# Mutating a nanobody against an ASCH domain protein

The starting design was a 122-residue nanobody, modelled with all three CDR loops against an ASCH domain-containing protein from Actinomycetes.

Target: MTFDSQKPPQSAVRVMHLRRPYLDLVASGAKTVEVRVTYPNRRDLAPGQLIRFQAEGAHVLTRVTRVSRYASFEEMLDHEDVAAISGVPESREELLTAIRSIYDETKESLGVITLEVHVVTSES

Starting nanobody: QVQLQESGGGLVQAGGSLRLSCAASGRTLGVQLVGWFRQAPGKEREFVAAVIVRGDNSYNADSVKGRFTISRDNAKNTVSLQMNSLKPEDTAVYYCAADANRYSDDEPWQYWGQGTQVTVSS

Predicted starting complex, target first:
């Protein structure tokens, strides 16, 4: 019988950048869902992935607990909690406008990915 | 597409206070953050403070923590920087900046004002 050669490697930590006030919302747990477009290097994101969110002078380590994929930001907002994405008082329309100011129609057409995350202390 | 105009700079004695204001106009719906930077002669521009446009969450640089407070007035579409306990080392041109990104790896702070001079005399 072969040795247990099937022990999976530890997931590599992926880095994602946030502006500091939004990183602080992740760190406090007020923001638990991150929204991105599905660039090719994000197609293999899965629950269990470690993501280190970084900003100037700070970082927070998180683990992905859920990955969801949508065809558009409108479809995404039909299924996701605006409060979980924003962490601040923001309406669906305000959030949609904000996201579409970042990503144009071509980028939205790549697909939308949401990551539900939980803060991991390192010891935590 | 976003225009920023600072006001409120001037000359003040050490220990004094000033309030800077930043008025935003143009296509402001996409703006996520407004912040303040400063640049003293011969030094690199440094971050001072920022606030989320649609919330109360803010962040100050360590060098001004406890002395400067950033706040916003949604009715007037303005952001203010209250500067208390001013020191000569706070002397700089202060710039308002706006950032349309919160979910991207793109370079931050796409829009900048012209700057307003703050001079703190000892």
């Amino acid at each position: 019988m072969t040795f247990d050669s099937q022990k999976p490697p530890q997931s590599a930590v992926r880095v994602m950048h946030l502006r500091r006030p939004y990183l602080d919302l992740v760190a406090s747990g007020a923001k638990t869902v991150e929204v991105r477009v599905t660039y090719p290097n994000r197609r293999d994101l899965a629950p269990g992935q470690l993501i280190r969110f970084q900003a100037e002078g700070a970082h927070v380590l998180t683990r992905v607990t859920r990955v969801s994929r949508y065809a558009s930001f409108e479809e995404m907002l039909d299924h996701e909690d605006v409060a979980a994405i924003s962490g601040v008082p923001e309406s669906r329309e305000e959030l949609l406008t904000a996201i579409r100011s970042i990503y144009d129609e071509t980028k939205e057409s790549l697909g939308v990915i949401t990551l539900e995350v939980h803060v991991v202390t390192s010891e935590s | 597409q976003v225009q920023l105009q600072e006001s409120g700079g001037g000359l003040v004695q050490a220990g004094g206070s000033l309030r800077l204001s930043c008025a935003a106009s143009g296509r402001t719906l996409g703006v996520q953050l407004v912040g303040w930077f400063r640049q003293a002669p011969g030094k690199e521009r440094e971050f001072v403070a920022a606030v989320i446009v649609r919330g109360d969450n803010s962040y100050n640089a360590d060098s001004v923590k406890g002395r400067f407070t950033i706040s916003r007035d949604n009715a007037k579409n303005t952001v203010s920087l209250q500067m208390n306990s001013l020191k000569p080392e706070d002397t700089a041109v202060y710039y308002c900046a706006a950032d349309a990104n919160r979910y991207s790896d793109d370079e931050p702070w796409q829009y900048w004002g012209q700057g307003t001079q703050v001079t703190v005399s000892s």

Numbering runs sequentially along each chain, not by an antibody scheme. CDR1 and CDR2 lay across the target's R19–L25 stretch and its surface from E90 to S101. CDR3 reached target H17, R19, E34 and R36, among others.

Every structure and effect on binding here came from computational prediction, not measurement. Each variant was built on the incumbent, the best design so far.

## Q32L

Q32, in CDR1, rested against target A98. Following Q32L, the complex was predicted to be less stable. Leucine had no reliable placement, but this position may prefer a polar tip.

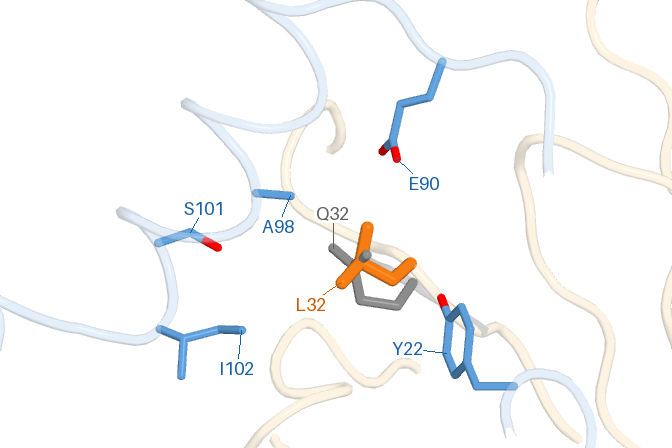
Q32L near target Y22, E90 and A98, with the old side chain gray, the new one orange and target residues blue. Throughout, dashed lines are the polar contacts of just the one model drawn; the text follows the consensus of the predictions, so the two can differ.

## G30Y + R102L

G30 in CDR1 made a backbone hydrogen bond to target S101, while R102 in CDR3 touched target Y22 and formed a salt bridge with E90. Modelling suggested that the double mutant lost much of its affinity. Its pose was uncertain, and neither mutation could be blamed alone.

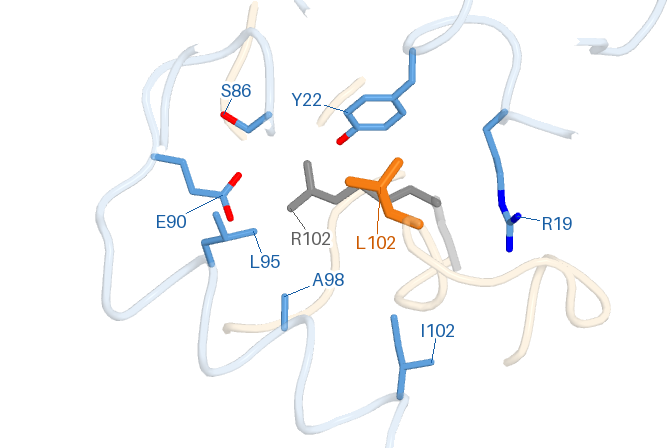
R102L among target Y22, E90, L95 and I102.

## R54H

R54, in CDR2, lay against target E90 and E94, pairing its charge with E90. Predicted affinity following R54H turned out lower. No dependable pose emerged, though a shorter, mostly neutral histidine plausibly suits these glutamates less well.

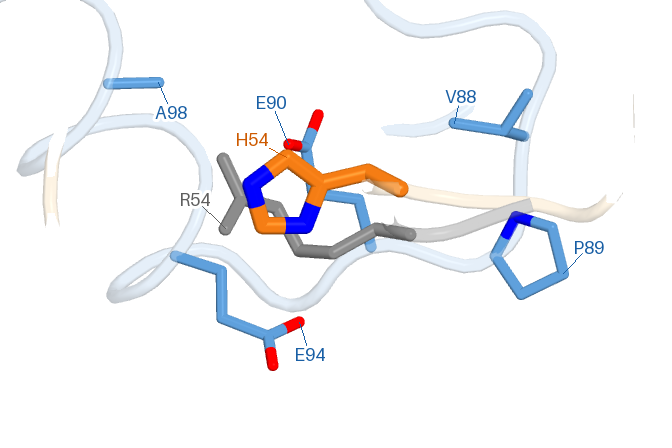
R54H, laid onto the earlier pose, near target V88, E90 and E94.

## Y103F

The nanobody's Y103, in CDR3, contacted target E34, R36, I102 and Y103. The Y103F variant performed better than the incumbent in the prediction and replaced it.

Phenylalanine met target V35, I85, L95, I99 and Y103, so shedding the hydroxyl probably let the ring settle among greasier neighbors. Nanobody L29 also gained contact with target E93, E94 and T97, while Q32 left A98 and R54 left E90.

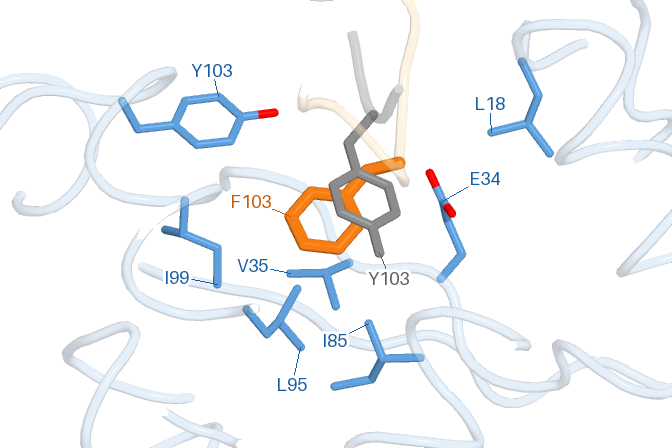
Y103F with target V35, I85, L95, I99 and Y103.

## L33V + S104N

L33 in CDR1 covered target R19, P21 and Y22. S104 in CDR3 made backbone hydrogen bonds to target R19 and E34 and touched R36. Together, the mutations probably left the nanobody binding far less tightly. Without a trustworthy pose, valine's shorter reach and asparagine's extra bulk both remained suspects.

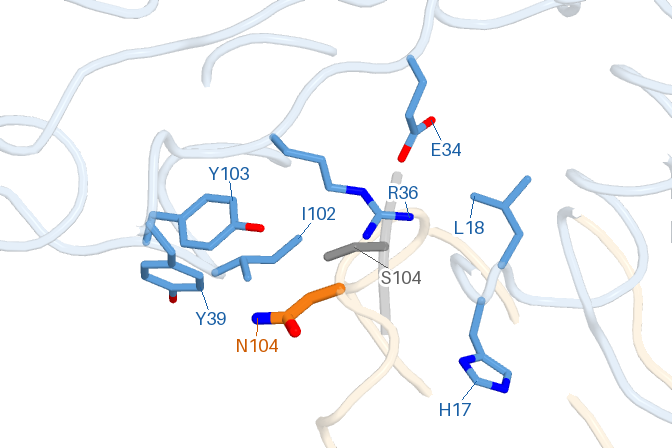
S104N near target H17, E34 and R36.

## S104Y

Here the same serine, hydrogen-bonded to target R19 and E34, changed alone. Following S104Y, the modelled complex was much less stable.

Tyrosine leaned on target H17, L18 and R19 without those hydrogen bonds. Nanobody R54 regained its E90 salt bridge, but L29, A100 and R102 lost contacts. The ring may have been too big for this turn of the loop.

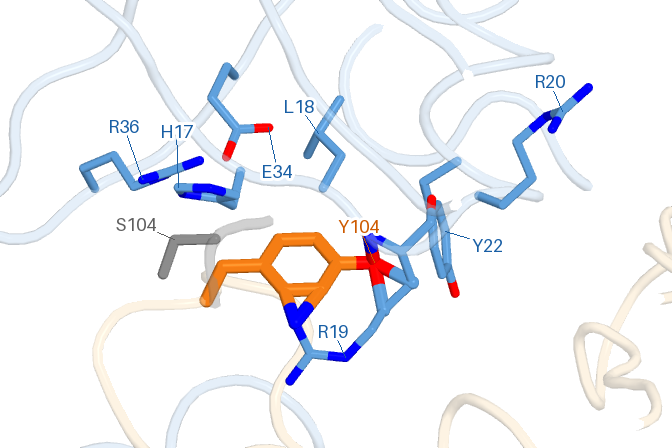
S104Y beside target H17, L18, R19 and E34.

## I52V + R54K

In CDR2, I52 sat on target P21, and R54 now paired with target E94. Modelling suggested a steep loss of affinity upon I52V + R54K. Both mutations were conservative but trimmed the side chain. With the pose unresolved, their effects could not be separated.

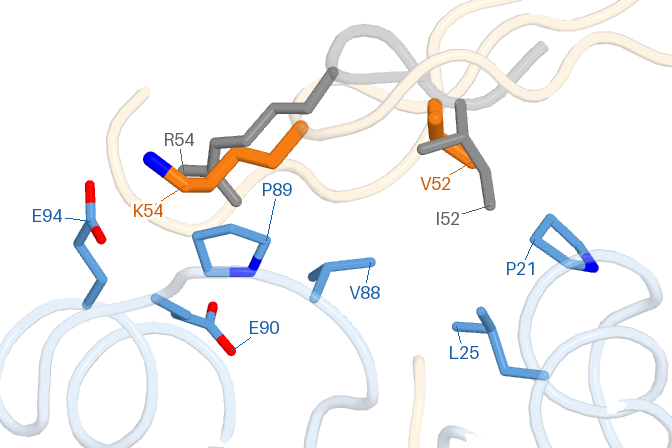
I52V and R54K near target P21, L25, E90 and E94.

## I52Y

This time the isoleucine on target P21 became larger. Predicted affinity following I52Y turned out far lower. The model offered no firm placement, so crowding by the aromatic ring is only a guess.

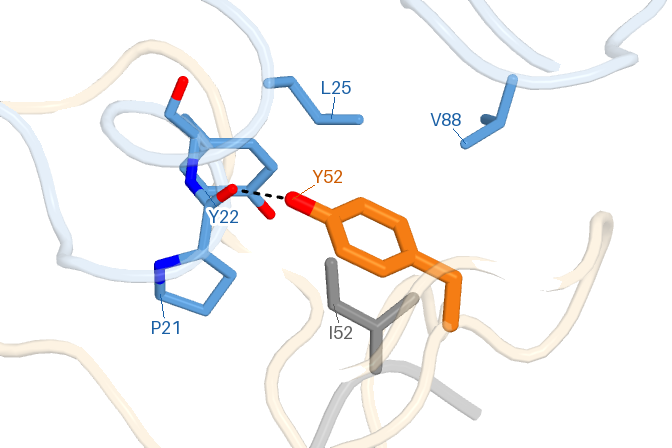
I52Y near target P21, Y22, L25 and V88.

## Y59R + D99E

Y59 in CDR2 contacted target R20 and E56, and D99 in CDR3 formed a salt bridge with target R19. This variant was predicted to perform far worse than the incumbent and had no convincing pose. The new arginine might have repelled R20, or the longer acid might have fitted R19 poorly.

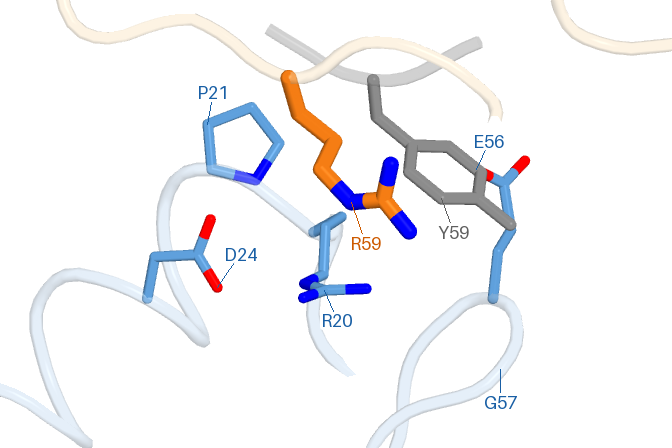
Y59R near target R20, D24 and E56.

## E107G

E107, in CDR3, formed a salt bridge with target K107. E107G probably left the nanobody binding more tightly, and it was kept.

Glycine gave up that bridge but made a backbone hydrogen bond to target R19. Nanobody F103 and Q110 gained hydrogen bonds to target R36 and S101, respectively, while R102 left S86. Glycine's flexibility may have let the loop reseat itself.

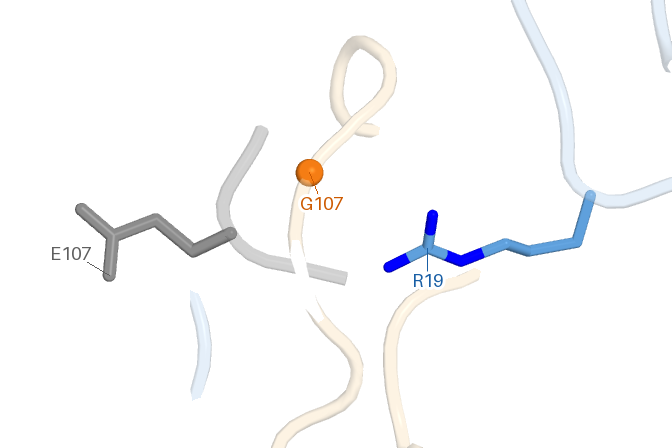
E107G beside target R19, with the old binder laid onto the new pose.

## S58W

S58, in CDR2, only grazed target D24. Following S58W, the predicted complex was about equally stable, and the incumbent stayed. Nanobody W109 picked up a contact with target R19, but the new tryptophan still just brushed D24, apparently too peripheral to matter.

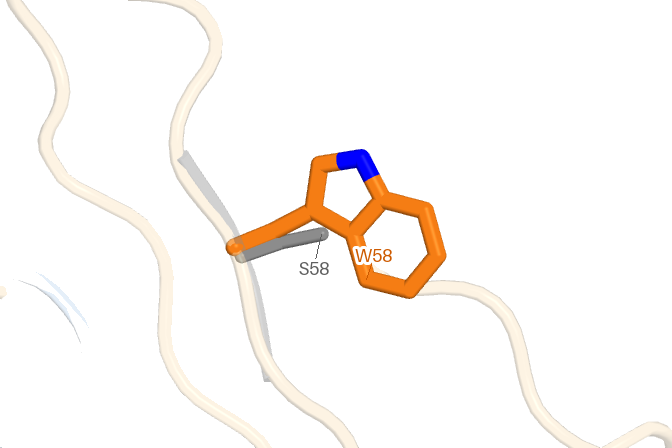
S58W, with no target residue close enough to be drawn.

## L33Y

L33 now rested on target R19 and P21. Modelling suggested that, upon L33Y, the nanobody lost a great deal of affinity. The pose was unreliable, though tyrosine may simply be too bulky here.

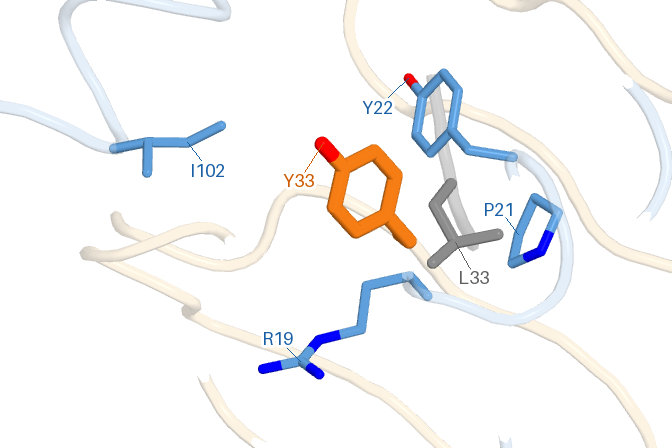
L33Y near target R19, P21 and Y22.

## R102W

R102 still touched target Y22 and paired with E90. Predicted affinity following R102W turned out higher, making this the incumbent.

Tryptophan nestled against target Y22, L95, I99 and I102, hydrogen-bonded to E34 and made a backbone-to-backbone bond with R19. Nanobody F103 gave up L95, I99 and its hydrogen bond to R36. Meanwhile, R54 recovered the E90 salt bridge, and Q32 reached target Y22 and A98. A broad ring with a hydrogen-bond donor seems to suit this pocket, and the earlier leucine offered neither feature.

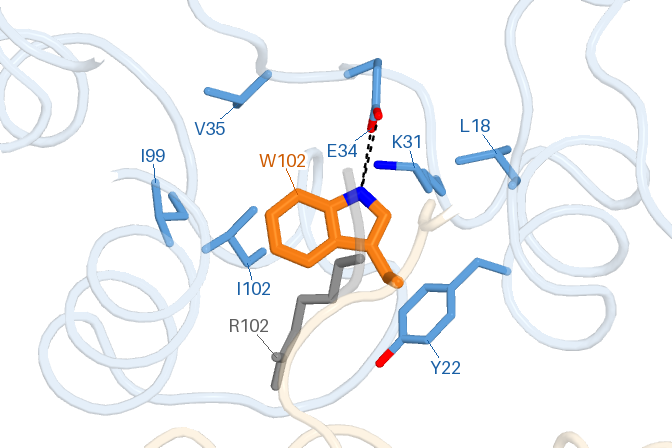
R102W among target Y22, E34, I99 and I102.

## G30P

G30 by now made only glancing contact with target E94, T97 and A98. The G30P variant performed worse than the incumbent in the model.

Proline pressed against target T97 and S101, but neighboring L29 lost its hold on target E93, E94 and T97. CDR1 may need glycine's backbone freedom, which would also fit the earlier variant containing G30Y.

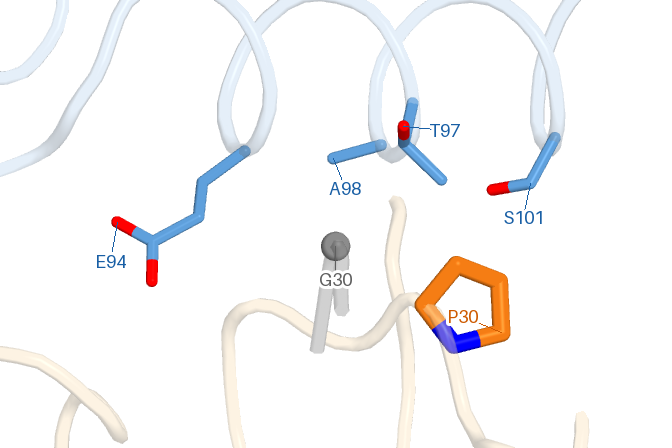
G30P near target E94, T97 and S101.

## Q32K + A100R

Q32 hydrogen-bonded to target Y22 and E90 and touched A98, as did A100 in CDR3. Together, the mutations probably left the nanobody binding more tightly, and both were kept.

K32 lay along target Y22 and A98 and formed a salt bridge with E90, something leucine could not offer. R100 spread over target T97, A98 and S101. Nanobody R54 lost its E90 bridge but gained V88, and Y59 hydrogen-bonded to target R20. Either mutation, or both, could explain the gain.

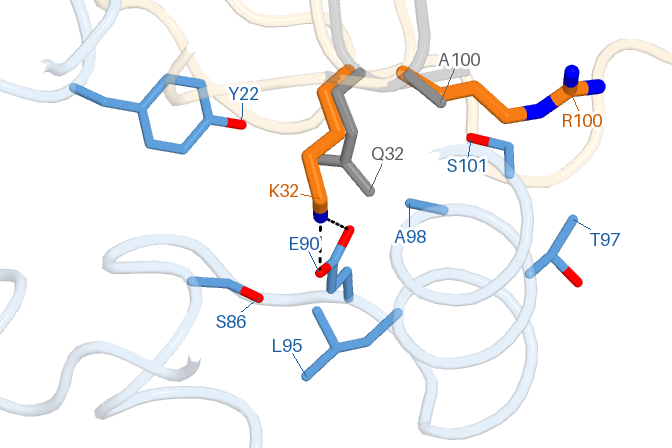
Q32K and A100R with target Y22, E90, T97, A98 and S101.

## What this target wants

The best design combined Y103F, E107G, R102W, Q32K and A100R. It had a confidently modelled interface and was predicted to bind far better than the start.

Final nanobody: QVQLQESGGGLVQAGGSLRLSCAASGRTLGVKLVGWFRQAPGKEREFVAAVIVRGDNSYNADSVKGRFTISRDNAKNTVSLQMNSLKPEDTAVYYCAADRNWFSDDGPWQYWGQGTQVTVSS

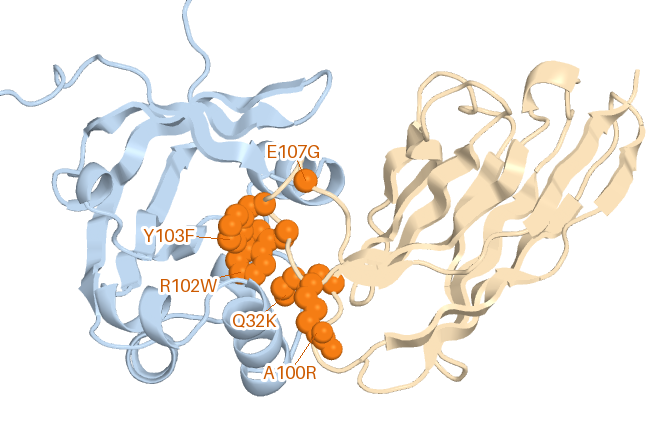
The final complex, with the target pale blue, the nanobody pale orange and mutated side chains as orange spheres.

The predictions favor an aromatic core in CDR3: W102 against target Y22, L95, I99 and I102, and F103 against target L18, R36, I102 and Y103. Target R19 appears to be the polar anchor, taking a salt bridge from nanobody D99 and backbone hydrogen bonds from N101, W102 and S104.

Around that core, they favor mid-sized aliphatic L33 and I52 over target P21 and Y22, with Y59 on target R20. Long, positive K32 and R54 suit target E90 and E94, and R100 lies along the adjoining helix, though K32 and R100 were only tested together.

The predictions also favor glycine at nanobody positions 30 and 107, and a small serine at 104. They argue against tyrosine at 33, 52 or 104, proline at 30, leucine at 32 and histidine at 54. Added bulk at peripheral position 58 brought no predicted benefit.